Side-chain replacements in a minibinder against HycA

The target is the formate hydrogenlyase regulatory protein HycA from Pluralibacter gergoviae.

Target sequence: MTEILPLEKKAALIHDCKNKMDKLWNVYTMDLLKSITATERLYHHQIVPHQRGHLMINFFGKIGLDITRSESFGKIRLDYRLTSEAFSDIAIAPAHIDSEGMLDASVPLACREDVFSHYLKKIEPIYDRMLMLSLGDARA

Starting binder sequence: SSQMTLEEAKEMISLYRLNHRKFKKYMLKKARAEGASEEALQALAAKAQEFRDHFDKWAEDLLAEYQ

All structures and changes in binding described here come from computation, not experiment.

1. The first candidate, S2N, replaces the binder's Ser2, a loop residue with no lasting target contact. It is predicted to bind better than the starting design. Asn2 rests against target Leu24, which may help secure the binder's amino terminus. This candidate becomes the template, the design on which further replacements are made and judged.

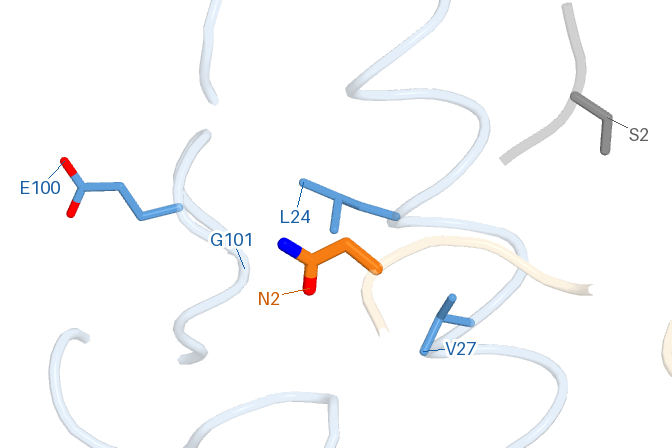
S2N near target Leu24 and Val27, with the old side chain in gray, the new one in orange and target residues in blue. Here and below, any dashes link polar atoms that lie close in one sampled model; the discussion ignores those that don't recur across predictions.

2. Y16N replaces Tyr16 in the binder's first helix, whose ring lies against target Thr29, Leu33, Val48 and Pro49. Predicted binding is essentially unchanged, so the template stays. Asn16 only grazes target Leu33 and His50, but new contacts elsewhere, including binder Phe23 with target Pro49, may compensate.

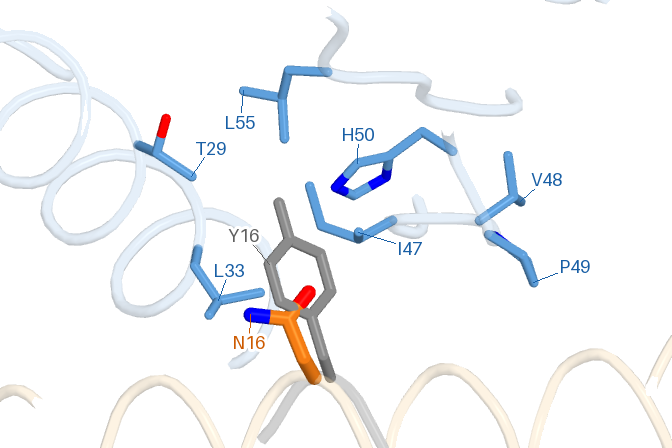
Y16N with target Thr29, Leu33, Val48, Pro49 and His50.

3. In the same helix, H20L replaces a histidine that touches target Pro49. The predicted effect is positive, and H20L joins the template. Leu20 meets both Val48 and Pro49 of the target, and the binder shifts position. This nonpolar patch plausibly suits a hydrophobic neighbor better than the polar histidine.

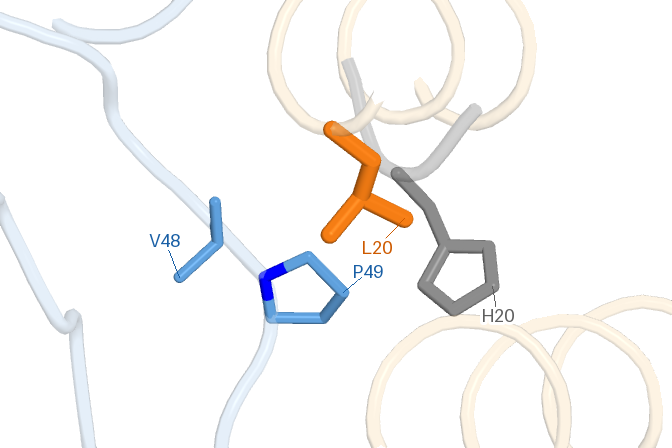
H20L beside target Val48 and Pro49.

4. N19I alters the first helix at Asn19, which hydrogen bonds to target Thr37 and the backbone of Ile47 while touching Gln46 and Ile47. The replacement is predicted to weaken binding greatly and is dropped. No reliable bound arrangement emerges, probably because the isoleucine side chain can make neither hydrogen bond.

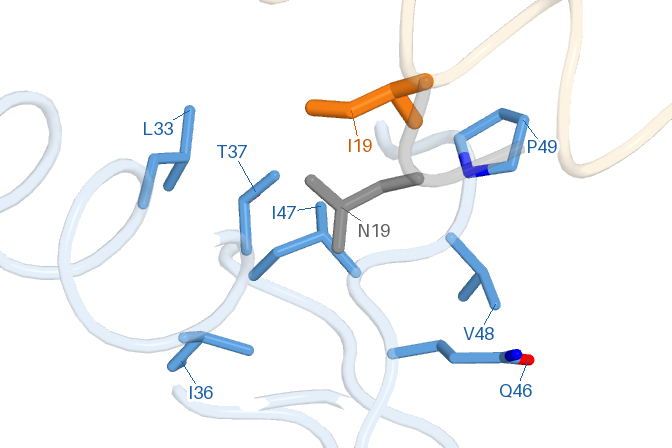
N19I among target Thr37, Gln46 and Ile47.

5. L15V shortens Leu15, a first-helix residue seated against target Leu33, Lys34 and Thr37. This candidate is predicted to bind far worse, so leucine stays. Val15 scarcely reaches target Leu33 and Thr37, and the binder moves. Leucine's extra length appears necessary for close packing against this target helix.

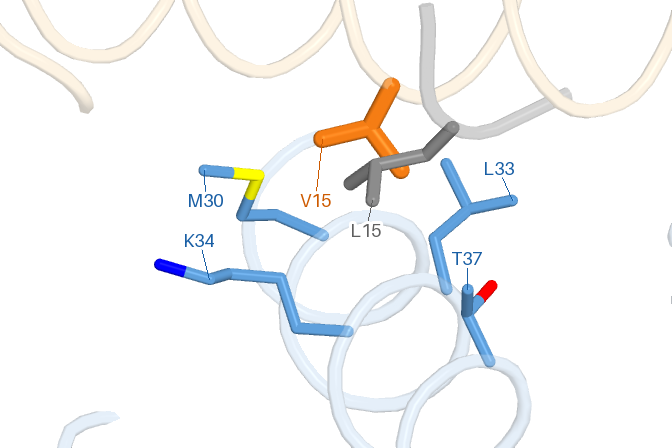
L15V facing target Leu33, Lys34 and Thr37.

6. Y16L exchanges binder Tyr16, now in contact with target Leu33, Ile47, Val48 and Pro49. It is predicted to destabilize the complex severely and is not kept. The binder cannot be placed with confidence, suggesting that in this template a smaller hydrophobic group cannot stand in for the broad ring.

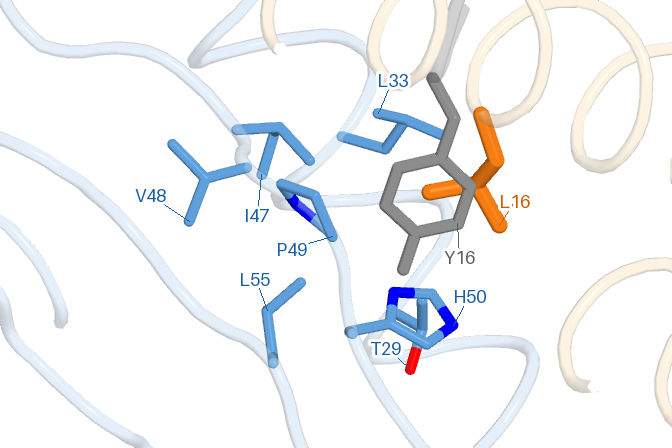
Y16L with target Leu33, Ile47, Val48 and Pro49.

7. Q3R puts arginine in the binder's opening loop, where Gln3 touches target Asn19, Asp22 and Lys23. The predicted effect is negative, and the template is unchanged. Arg3 merely brushes target Lys23, and binder Leu15, Asn19 and Leu20 lose some packing. Repulsion between the arginine and that lysine is a possible cause.

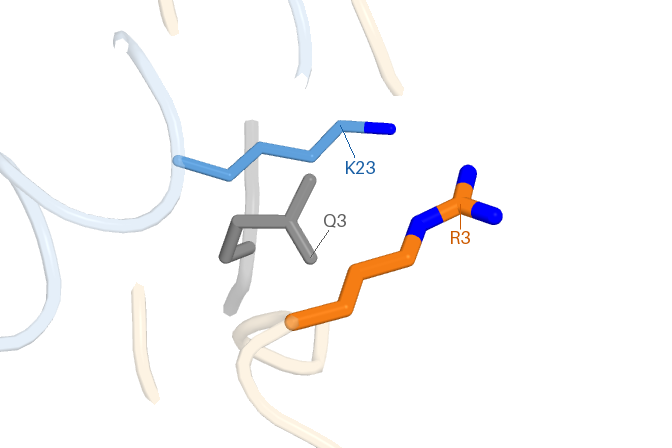
Q3R near target Lys23.

8. L20F enlarges binder Leu20, which lies against target Val48 and Pro49. The candidate is predicted to bind about as well as the template, which keeps leucine. Phe20 has no persistent target contact, so the earlier gain here may owe more to removing histidine than to leucine's particular packing.

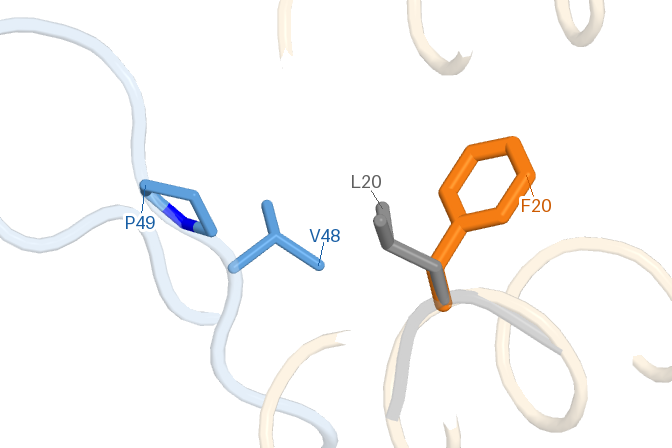
L20F beside target Val48 and Pro49.

9. E8I replaces Glu8, a first-helix residue with no steady partner on the target. It is predicted to diminish binding sharply and is set aside. The complex has no dependable modelled arrangement, a result that direct contacts do not explain.

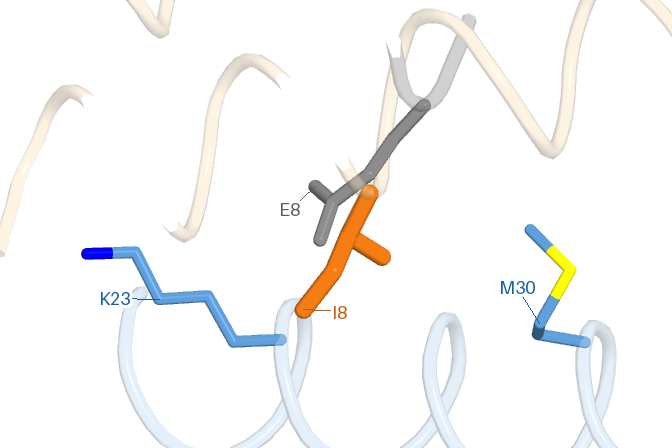
E8I with target Lys23 and Met30.

10. N19L substitutes leucine for binder Asn19, the hydrogen-bond partner of target Thr37 and the Ile47 backbone. The predicted effect is strongly negative, so asparagine remains. The binder's placement becomes uncertain. Since leucine is close to asparagine in shape, the missing amide is the likely cause.

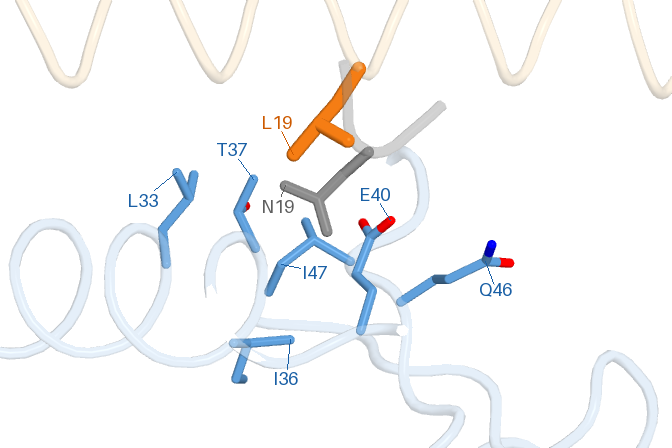
N19L among target Thr37, Gln46 and Ile47.

11. K22E reverses the charge of Lys22, which extends from the binder's first helix to target Glu40. The candidate is predicted to bind much worse and is discarded. No convincing docked position results, plausibly because Glu22 sets one negative charge against another.

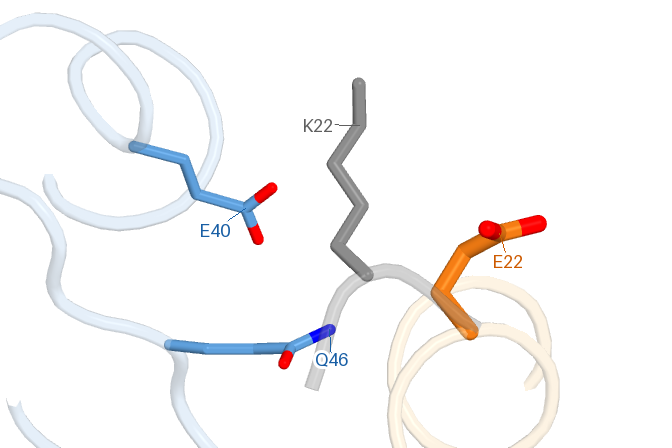
K22E near target Glu40 and Gln46.

12. Q3G removes the side chain of binder Gln3, which contacts target Asn19, Asp22 and Lys23. The predicted effect is neutral, and the template keeps glutamine. Gly3 lightly touches target Lys23 and Asn26, while the backbone of binder Asn2 gains a hydrogen bond to target Asn26. Glutamine's packing thus seems dispensable, consistent with arginine's charge or bulk being the trouble in Q3R.

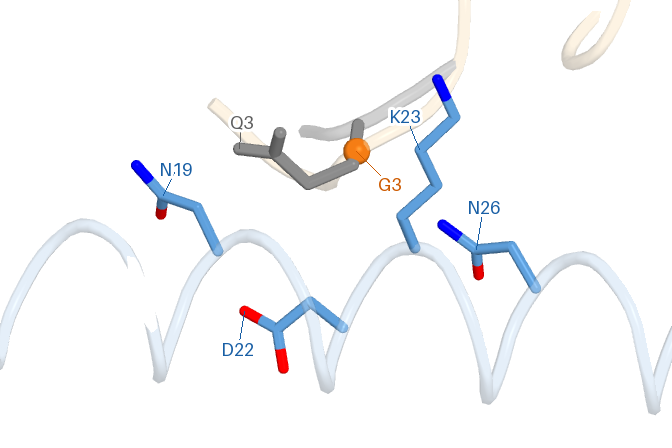
Q3G with target Asn19, Asp22, Lys23 and Asn26.

13. M4F replaces Met4, a binder loop residue that only skims target Asn26. It is predicted to weaken binding substantially and is not carried forward. Phe4 presses against target Lys23, Asn26, Val27 and Met30, but the binder shifts and its Gln3 loses its contacts. Accommodating the rigid ring may cost more in overall fit than it gains locally.

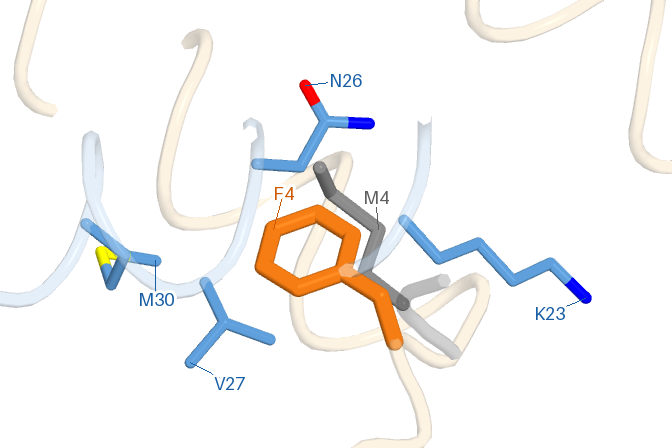
M4F with target Lys23, Asn26, Val27 and Met30.

14. K30Q neutralizes Lys30, late in the binder's first helix, which makes only glancing contact with target Phe60. The replacement is predicted to boost binding greatly and enters the template. Gln30 lies against target Lys62, while binder Tyr26 leaves target Gly61 to touch Gln46 and hydrogen bond to Glu40. Both this bond and the removal of a positive charge near target Lys62 may contribute.

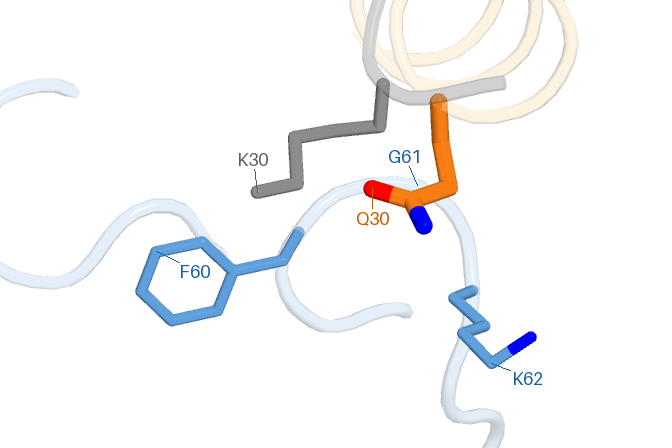
K30Q beside target Phe60, Gly61 and Lys62.

15. Q30I replaces binder Gln30, the neighbor of target Lys62, with a branched hydrophobic residue. The candidate is predicted to bind worse, so glutamine stays. Ile30 hardly reaches target Phe60 and Lys62, and the bond from binder Tyr26 to target Glu40 disappears. A neutral side chain apparently serves better here when it is also flexible and polar.

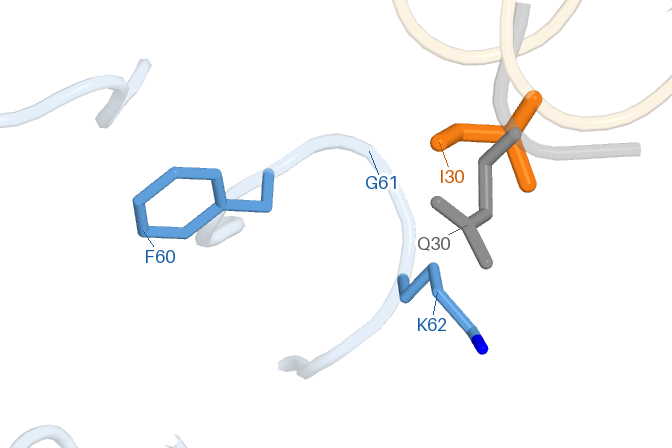
Q30I beside target Phe60, Gly61 and Lys62.

16. N19F places an aromatic ring where binder Asn19 bridges target Thr37 and the Ile47 backbone. It is predicted to destabilize the complex greatly and is dropped. Again no trustworthy arrangement is found. Isoleucine, leucine and phenylalanine differ in shape, so their shared lack of side-chain hydrogen bonding is the simplest explanation.

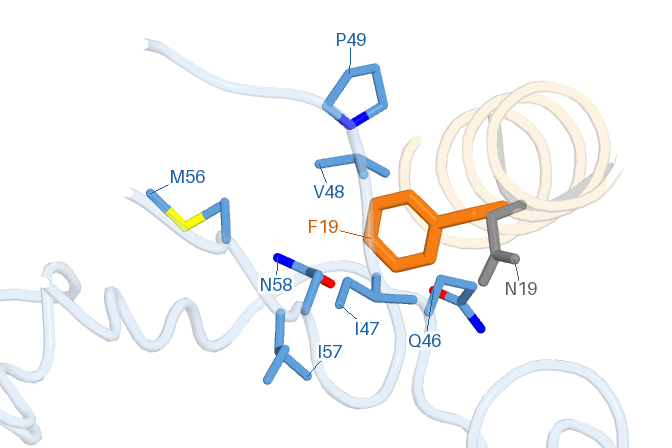
N19F, overlaid on the template's pose, near target Gln46, Ile47 and Val48.

17. E11N changes Glu11 of the first helix, which touches target Met30 and forms a salt bridge with target Lys34. The predicted effect is large and negative, and glutamate is retained. Asn11 still meets Met30, but the salt bridge is gone, the binder shifts, and its Tyr16 leaves target Ile47 and Val48. The charge pair probably helps hold the helix in register.

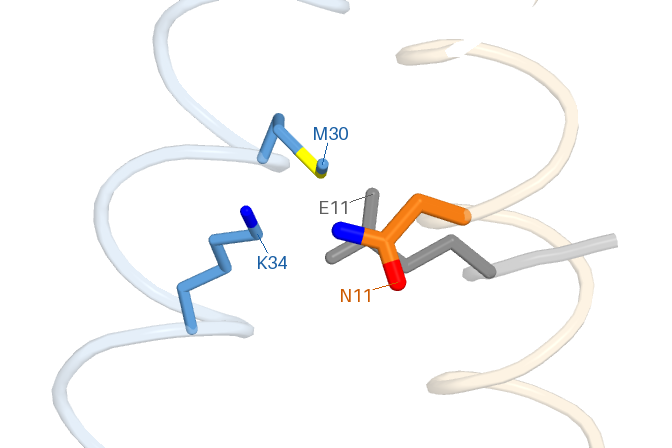
E11N facing target Met30 and Lys34.

18. Y16N is now made in a template carrying H20L and K30Q, where binder Tyr16 covers target Leu33, Ile47, Val48 and Pro49. It is predicted to diminish binding severely and is not adopted. The binder has no well-defined position, although the same replacement is tolerated in candidate 2. The shift accompanying H20L may increase reliance on the ring, but this comparison does not separate H20L from K30Q.

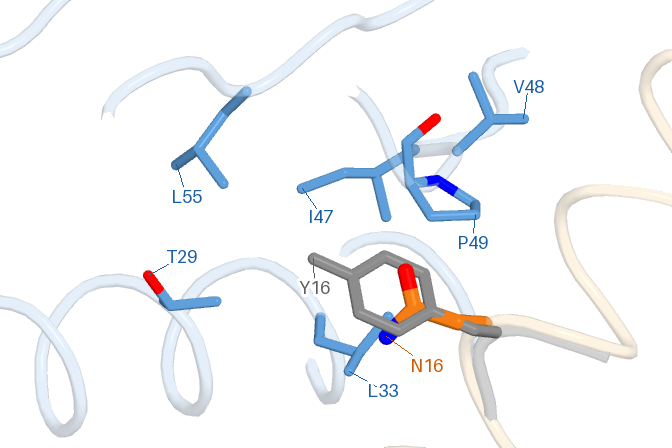
Y16N, overlaid on the template's pose, with target Leu33, Ile47, Val48 and Pro49.

The best design is candidate 14, S2N/H20L/K30Q. Its interface is modelled with confidence, and it is predicted to bind far better than the starting design.

Final binder sequence: SNQMTLEEAKEMISLYRLNLRKFKKYMLKQARAEGASEEALQALAAKAQEFRDHFDKWAEDLLAEYQ

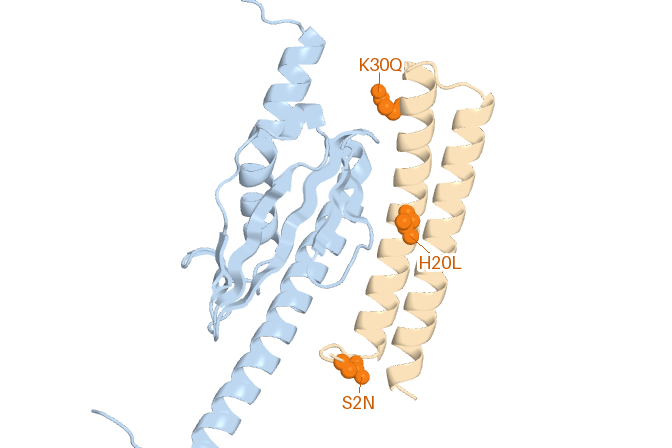
The final complex, with the target in pale blue, the binder in pale orange and the S2N/H20L/K30Q side chains as orange spheres.

For this target, the predictions favor a binder helix that combines hydrophobic packing with well-placed polar groups. At its center, binder Leu15 and Tyr16 provide the reach and ring surface to cover target Leu33 and its surroundings, while binder Asn19 supplies an amide for target Thr37 and the Ile47 backbone. Binder position 20 accepts either leucine or phenylalanine. On the flanks, the predictions favor complementary charges, with binder Glu11 opposite target Lys34 and binder Lys22 opposite target Glu40. They also favor asparagine at binder position 2 and glutamine at position 30, with binder Tyr26 bonding to target Glu40.

The binder replacements to avoid, by these predictions, are hydrophobic residues at 19, smaller side chains at 15 or 16, loss of the charge at 11 or its reversal at 22, and positive charges at 3 or 30, near target lysines. Phenylalanine at 4 and isoleucine at 8 are also disfavored, although the first adds local contacts and the second replaces a residue with no steady ones.